Q: The target is a response regulator receiver domain-containing protein from Dinghuibacter, possibly just one domain of it.

Target sequence: MKKVLVIDDEVDFCLLMKQFLQRKGYAVEIAHTLAEGLDKLQEYHPDLVFLDNNLPDGTGWEMAFSLMRLHPKLKINLISAFKNLMTPVDSQQVRVLEKPVSFSALEAYLY

Starting nanobody, numbered sequentially along the chain: DVQLQASGGGSVQAGGSLRLSCVASQNVFEGALLGWYRQVPGSQRERVALIIEEYIYYAGSVEGRFTISRDNAKNSIYLQMNNLKPEDSAVYYCRALKYNEYWGQGTQVTVSS

In silico complex, binder last:
């Protein structure tokens, strides 16, 4: 079973995202800060991370660059309100979703 | 400049039903995270029901009794509340979250035993 970690401080979005992903057959863990997300990444070993860019303890895309170096097989879907701020990240490991997130479009971003 | 207006509250006896409505002044509901929340004075606002597209979440205390729905053509969301209990008494707020967060002003629900 593929494992997904969702890192987003909007609790209600995380609850709905978990239901969506579980319906698609994924195991799902949630974190609400970058620090919690890093801890869970090491414990859970996800195949895919959905990472919000605006978090209480920092920016997600800065974490994404660190994760690319430390976890070269990890796939990262970065969620951002501002597409232009995130357009330079175009690797096979990192993809960018623009807010507001369409759940029907999320299927294209699943591993 | 976007306003959400919640209505449909009132007083009912336990076991009764109410239907809450929330209407947006502009088309901000499509693609948004939408929800109903409730608050008793002195307590934190709690989530009751959430919807995004076809995906729905209910708090355990209301699952099976409450139904959230939306009508994008009318810029509206609804909360059908059945088999109401005194502990459901609260001010109910609707919320829409897209780029911006919008809250309704609330509608009082009072359930007497």
């Amino acid at each position: 079973m593929k494992k997904v970690l969702v890192i987003d401080d909007e609790v209600d979005f995380c609850l709905l995202m978990k239901q969506f992903l579980q319906r698609k057959g994924y195991a799902v863990e949630i974190a609400h800060t970058l620090a919690e997300g890093l801890d869970k990444l090491q414990e859970y070993h996800p195949d895919l991370v959905f990472l919000d860019n605006n978090l209480p303890d920092g920016t997600g895309w800065e974490m994404a660059f660190s994760l690319m170096r430390l976890h070269p097989k990890l796939k990262i879907n970065l969620i951002s309100a501002f597409k232009n701020l995130m357009t330079p990240v175009d690797s096979q490991q990192v993809r960018v979703l623009e807010k507001p997130v369409s759940f029907s479009a999320l299927e294209a971003y699943l591993y | 400049d976007v306003q959400l207006q919640a209505s449909g509250g009132g007083s009912v006896q336990a076991g009764g039903s109410l239907r809450l409505s929330c209407v947006a002044s502009q088309n901000v509901f499509e693609g948004a995270l939408l929800g109903w929340y409730r608050q008793v004075p002195g307590s934190q606002r709690e989530r009751v029901a959430l919807i995004i597209e076809e995906y729905i979440y209910y708090a355990g205390s209301v699952e099976g009794r409450f139904t959230i729905s939306r009508d994008n053509a009318k810029n509206s969301i609804y909360l059908q509340m059945n088999n109401l209990k005194p502990e459901d008494s609260a001010v109910y707020y609707c919320r829409a979250l897209k780029y911006n967060e919008y809250w309704g002003q609330g509608t009082q629900v009072t359930v007497s035993s």

A: All structures and binding outcomes here are computed predictions, and none comes from an assay.

Q: Should L33V be avoided in the starting binder?

A: Yes, predicted binding drops sharply. In CDR1, L33 rests against the target's D12, F13 and L16, and with valine the binder has no reliable placement. The shorter side chain may leave a gap that this starting interface cannot tolerate.

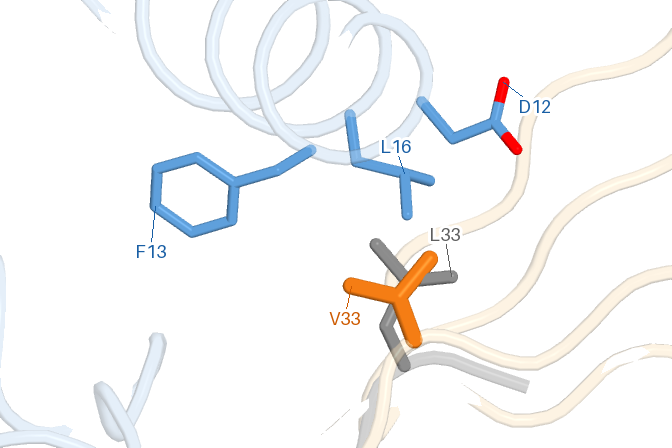
L33V beside target D12, F13 and L16, with the old side chain gray, the new one orange and target residues blue. The close-ups each come from a single predicted structure, whose polar contacts are dashed; the description keeps to bonds found in a majority of the models.

Q: Explain what I52L, Y57F and Y99D together do to binding.

A: They severely impair predicted binding. In CDR2, I52 touches target L16 and F103, and Y57 touches L15 and Q19; the binder's Y99, in CDR3, meets target P100. The candidate alters branching, removes a hydroxyl and adds a charge, but yields no dependable complex, so the cause is unresolved.

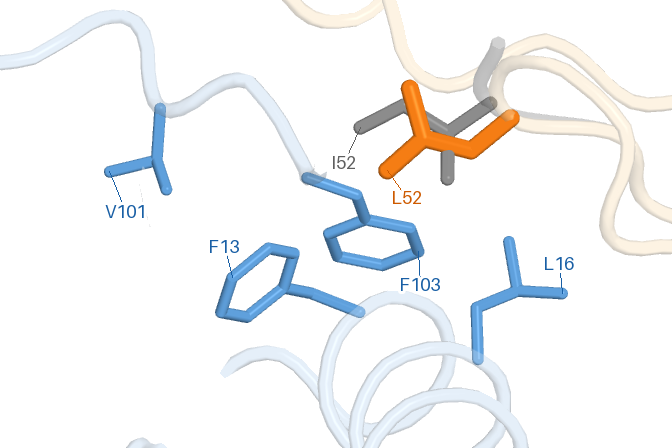
I52L with target F13, L16, V101 and F103.

Q: Does L50N lose or gain affinity relative to the incumbent, still the starting design?

A: It loses a great deal of predicted affinity, and its position on the target becomes uncertain. L50, in CDR2, lies against target D12 and L16. A polar amide is probably a poor substitute for a hydrocarbon next to that leucine.

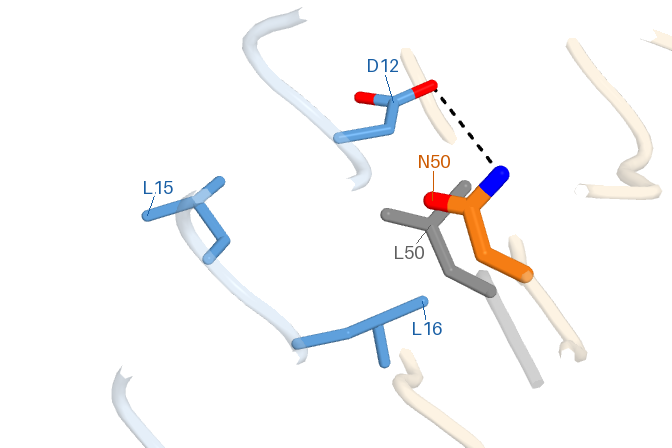
L50N with target D12, L15 and L16.

Q: For E53N, K98M and Y99L combined, which way does binding move?

A: Steeply downward in the prediction, with no trustworthy arrangement. The binder's E53 hydrogen-bonds to target S102 and the backbone of F103 and S104, while its K98 and Y99 lean on target P100. Shorter, uncharged asparagine may not sustain those bonds, though either CDR3 change could also be responsible.

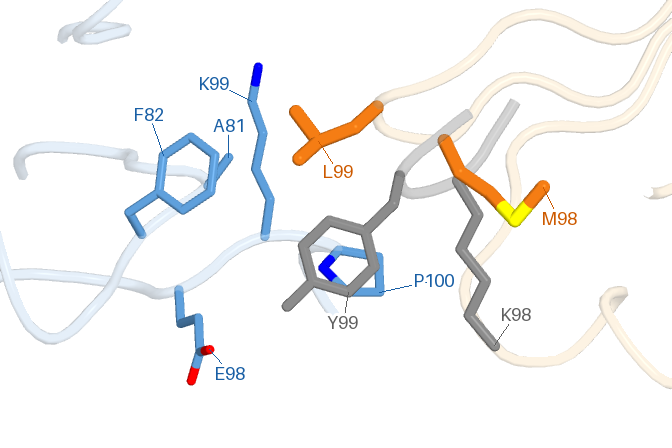
Y99L and K98M, overlaid on the earlier design's pose, near target E98, K99 and P100.

Q: Should the combination of L33F, Y55F and L97P be avoided?

A: Yes, modelled binding falls heavily and no convincing complex forms. L33F adds bulk by target F13 and L16. Y55F removes a hydroxyl from the CDR2 ring touching target F20, R23 and F103. L97P constrains CDR3 where leucine meets target E10. Their effects cannot be separated.

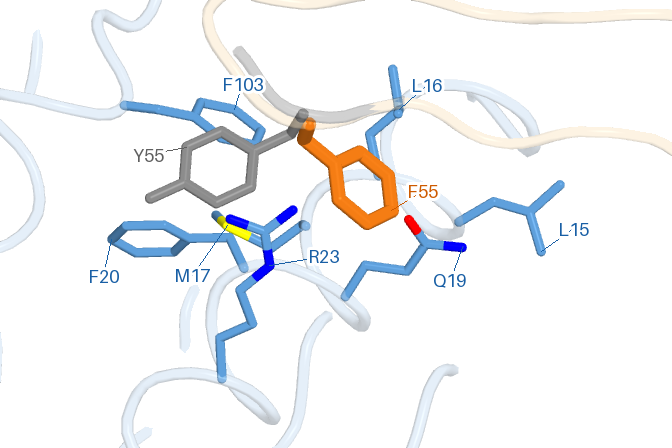
Y55F, overlaid on the earlier design's pose, with target F20, R23 and F103.

Q: Explain what R95Y does to binding.

A: It greatly weakens predicted binding, leaving the binder without a clear docking position. R95, in CDR3, forms salt bridges with target E10 and D12. Tyrosine has no positive charge to offer these acids, which likely explains the loss.

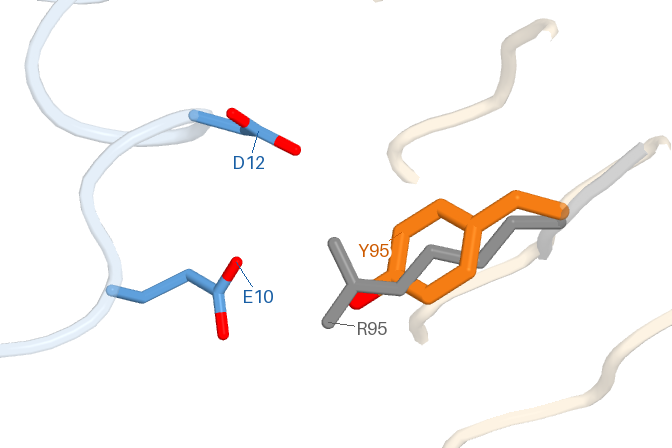
R95Y, overlaid on the earlier design's pose, with target E10 and D12.

Q: Is affinity lost or gained with Y55Q, K98W and Y99W?

A: Much is lost, by prediction. Polar glutamine replaces the ring beside target F20 and F103, and bulky tryptophans replace the residues touching target P100. Poorer hydrophobic packing and crowding are both plausible, but the modelled complex is too uncertain to tell.

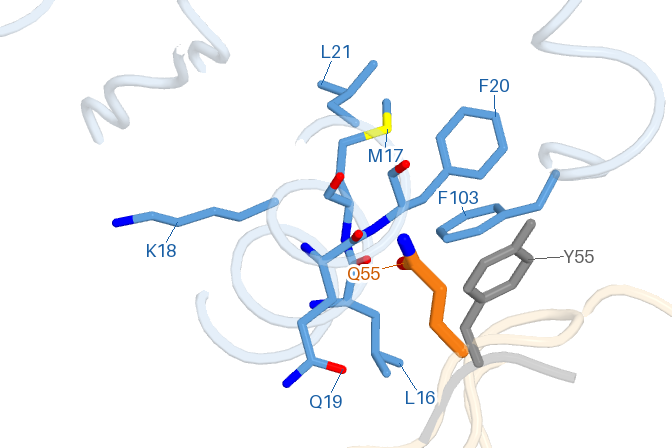
Y55Q, overlaid on the earlier design's pose, with target L16, Q19, F20 and F103.

Q: In which direction do G31P, Y57R and R95Y take binding?

A: Far downward, with no credible binding mode predicted. Proline replaces a flexible CDR1 glycine that only grazes target P100, and arginine brings charge beside target L15 and Q19. R95Y again removes the partner of target E10 and D12. Since it is so damaging alone, little can be learned about the other changes.

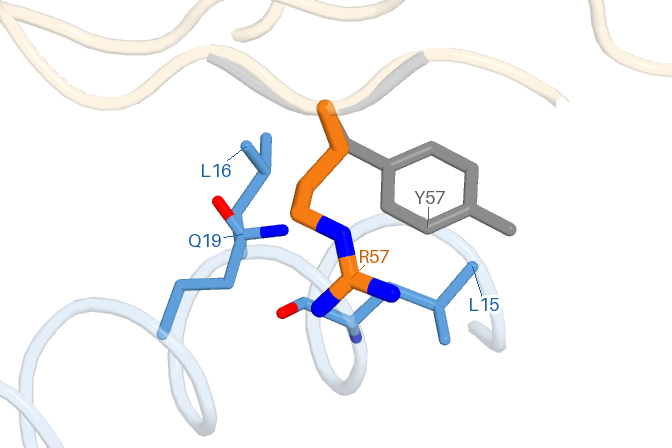
Y57R, overlaid on the earlier design's pose, with target L15, L16 and Q19.

Q: Should I52V, Y57K and Y99H as a set be avoided?

A: Yes, expected binding drops drastically. The side chain facing target L16 and F103 shrinks, a charge arrives beside target L15, and a smaller, more polar ring replaces the one on target P100. With no settled placement, no single change can be blamed. The starting design remains the incumbent.

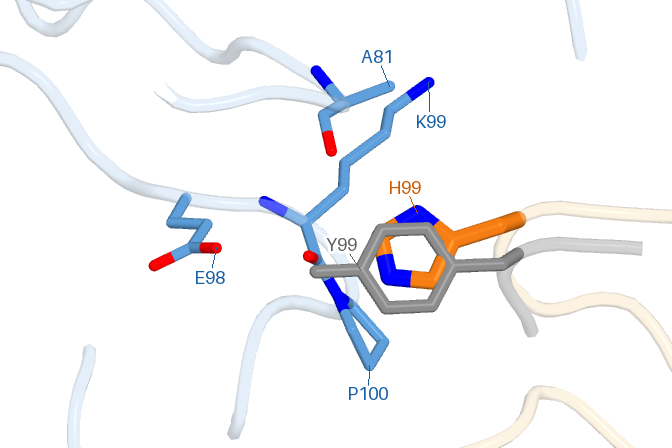
Y99H with target A81, E98, K99 and P100.

Q: Explain what I52K does to binding.

A: It greatly enhances predicted binding. Isoleucine packs against target L16 and F103; lysine gives up L16, keeps F103 and hydrogen-bonds to the backbone of target V101. Its long hydrocarbon stem and terminal amine seem to suit a hydrophobic patch with an accessible backbone carbonyl.

Nearby, the binder's Y55 gains contact with target Q19, and the backbone of its I56 hydrogen-bonds to that glutamine, although E53 loses its bond to target S102. This candidate becomes the incumbent.

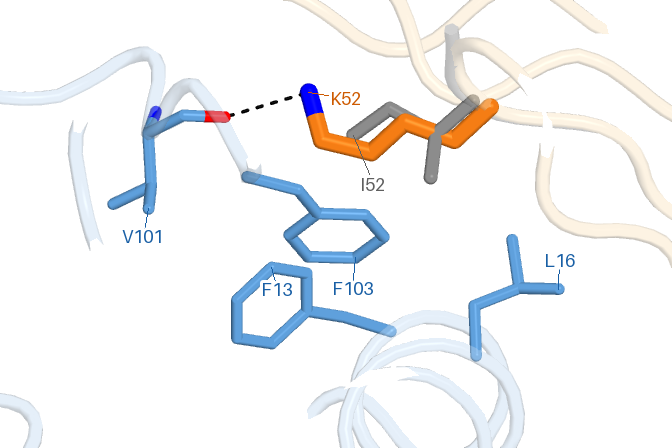
I52K with target F13, L16, V101 and F103.

Q: Does K52W lose or gain affinity against this new incumbent?

A: It loses predicted affinity by a wide margin. Tryptophan spreads over target F13, L16, V101 and F103, but the hydrogen bond to the V101 backbone disappears, as does the bond from the binder's E53 to the backbone of target S104. Well-placed polar bonds appear to matter more here than broad packing, so K52 stays.

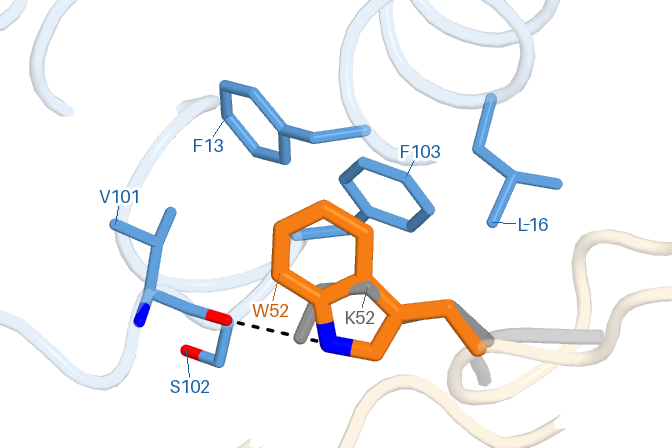
K52W with target F13, L16, V101, S102 and F103.

Q: For L50I, Y55V and E101Q together, what is the direction of any shift in binding?

A: Upward: predicted binding improves. I50 keeps leucine's contacts with target D12 and L16. V55 retains target F20 and F103, drops Q19 and R23, and picks up L16, while the binder's Y57 gains packing against target Q19. The binder's position 101, in CDR3, makes no lasting contact before or after.

Compact valine may fit the hydrophobic surface better, but no change is tested alone. All three are carried forward.

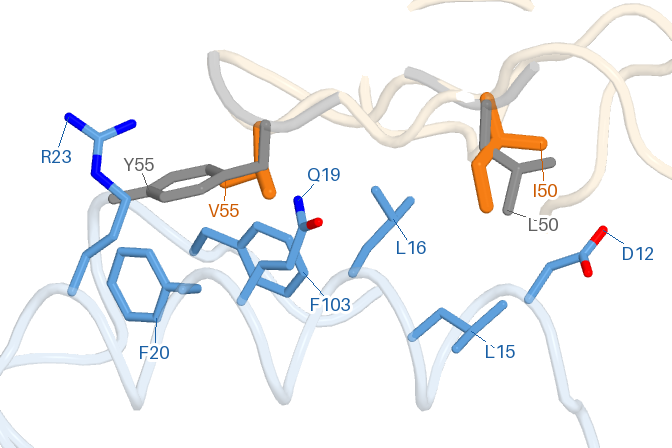
Y55V and L50I with target D12, L16, Q19, F20, R23 and F103.

Q: Should Y57I be avoided?

A: No, it boosts predicted binding. Isoleucine keeps tyrosine's contacts with target L15 and Q19 and adds L16, and the binder's V55 now reaches target Q19 too. A branched aliphatic side chain probably nests against these helical leucines better than a flat ring. The incumbent now includes I57.

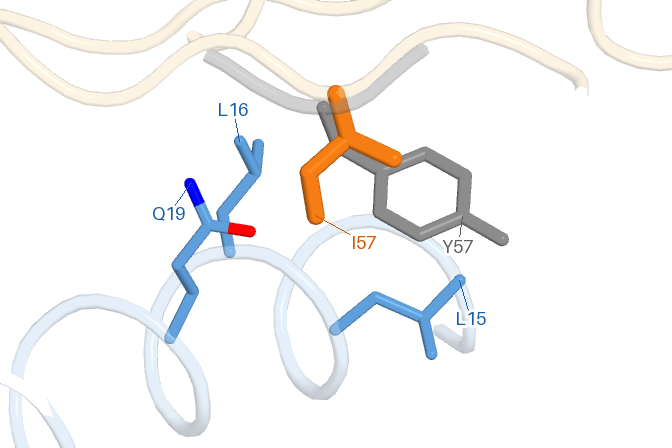
Y57I with target L15, L16 and Q19.

Q: Explain what L33V does to binding on this background.

A: It leaves predicted binding essentially unchanged. Valine loses target D12 but keeps F13 and L16, and the binder's K52 gains contact with F13. The same change is very costly in the starting design, so the remodelled CDR2 apparently makes the interface more forgiving. The incumbent keeps L33.

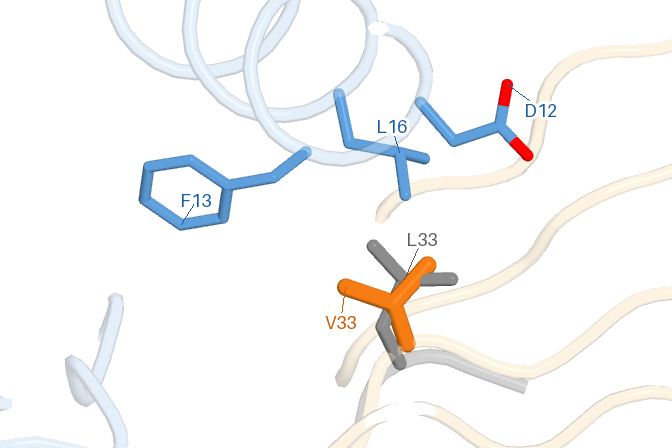
L33V with target D12, F13 and L16.

Q: Does I51V lose or gain affinity relative to the incumbent?

A: Neither, as far as the prediction shows. Both isoleucine and valine at this CDR2 position merely brush target L16, so trimming a methyl group probably removes little from the interface. I51 stays.

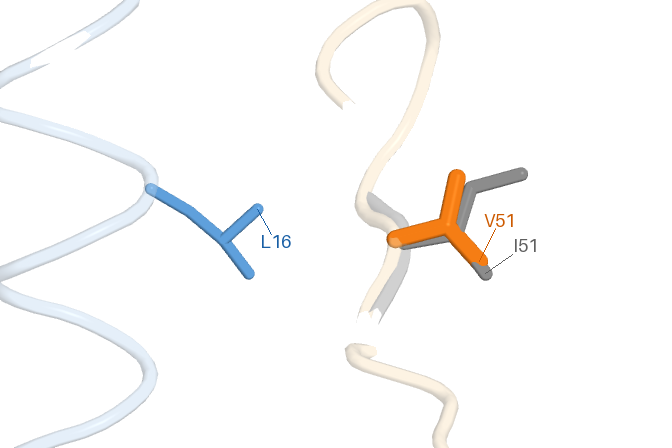
I51V with target L16.

Q: Which way does binding go with L33R, E53V and I56Q?

A: Sharply downward in the model, which no longer places the binder reliably. Arginine brings a long, charged side chain toward target F13 and L16, and valine cannot make glutamate's hydrogen bonds to the backbone of target F103 and S104. The binder's I56 bonds to target Q19 through its backbone, so its side chain may matter less, but the blame cannot be assigned.

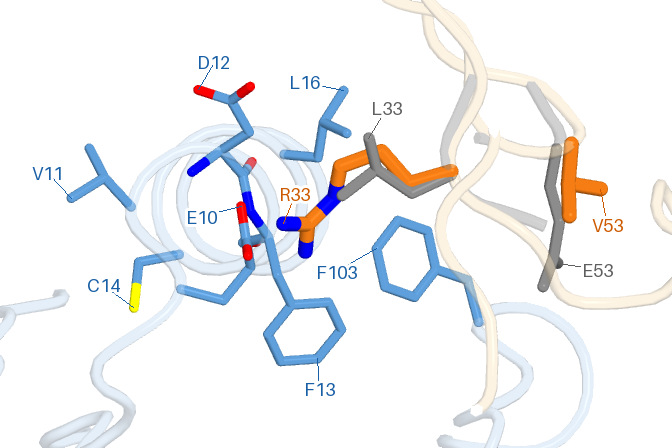
L33R and E53V, overlaid on the earlier design's pose, with target D12, F13, L16 and F103.

Q: Should I51T be avoided?

A: Not necessarily; it is predicted to be neutral. Threonine, like isoleucine, only skims target L16. The binder's E54 gains contact with target F20, and its Y99 packs against target K99 and hydrogen-bonds to that residue's backbone. These contacts bring no clear benefit, for reasons that are not evident, and the incumbent stands.

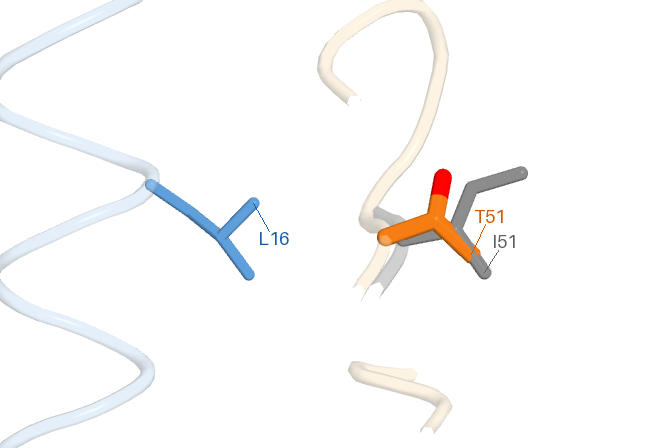
I51T with target L16.

Q: Explain what L33V, I51L and I57N together do to binding.

A: They impair predicted binding. V33 keeps only target F13, which the binder's K52 also picks up, and L51 remains at the fringe of target L16. N57 still touches target L15 and Q19 and adds a hydrogen bond to Q19, but loses L16. The framework's R47 also loses its packing and salt bridge with target D12.

Thinner coverage of L16 and D12 may outweigh the new bond. L33V alone is neutral on this incumbent, which suggests that the other changes, or the combination, are responsible.

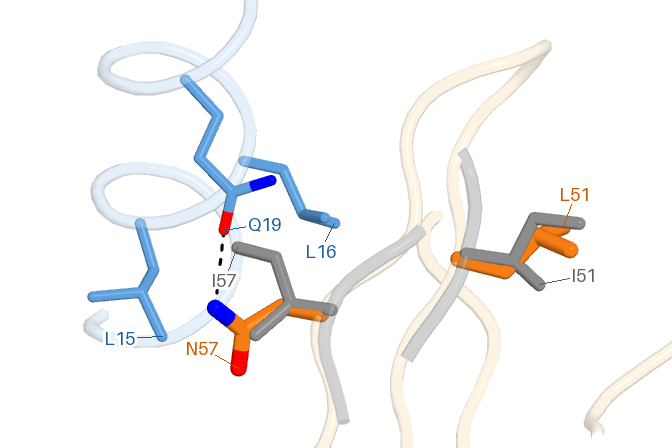
I57N and I51L with target L15, L16 and Q19.

Q: Which design is best overall?

A: The incumbent carrying L50I, I52K, Y55V, Y57I and E101Q. It is predicted to bind far better than the start, with a confidently modelled interface.

Its sequence is: DVQLQASGGGSVQAGGSLRLSCVASQNVFEGALLGWYRQVPGSQRERVAIIKEEVIIYAGSVEGRFTISRDNAKNSIYLQMNNLKPEDSAVYYCRALKYNQYWGQGTQVTVSS

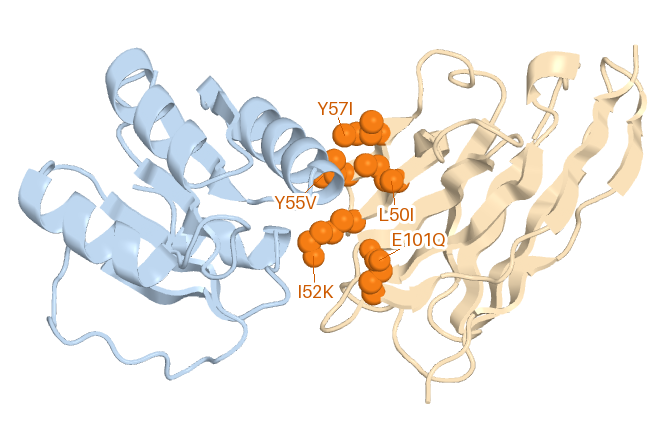
The final complex, with the target pale blue, the binder pale orange and side chains that differ from the start as orange spheres.

Q: What does this target want from a binder?

A: The predictions favor positive charge at the target's acidic E10 and D12. The binder's R95 pairs with both, while framework R47 adds a salt bridge and Y37 a hydrogen bond to D12.

Across the target's L15, L16, F20 and F103, they favor aliphatic packing from the binder's L33, I50, V55 and I57. Along the target's V101 to S104 backbone, they favor hydrogen bonds from the binder's K52 and E53, with the backbone of I56 holding target Q19. The binder's L97 touches target E10, and its K98 and Y99 cover P100, though none of these is tested alone. Binder position 51 tolerates valine or threonine.

The predictions argue against tyrosine at binder position 95, asparagine at 50 and tryptophan at 52, and against shortening L33 on the starting CDR2. Candidates that replace E53 or put a polar or charged residue at 57 also fare poorly, though always alongside other changes.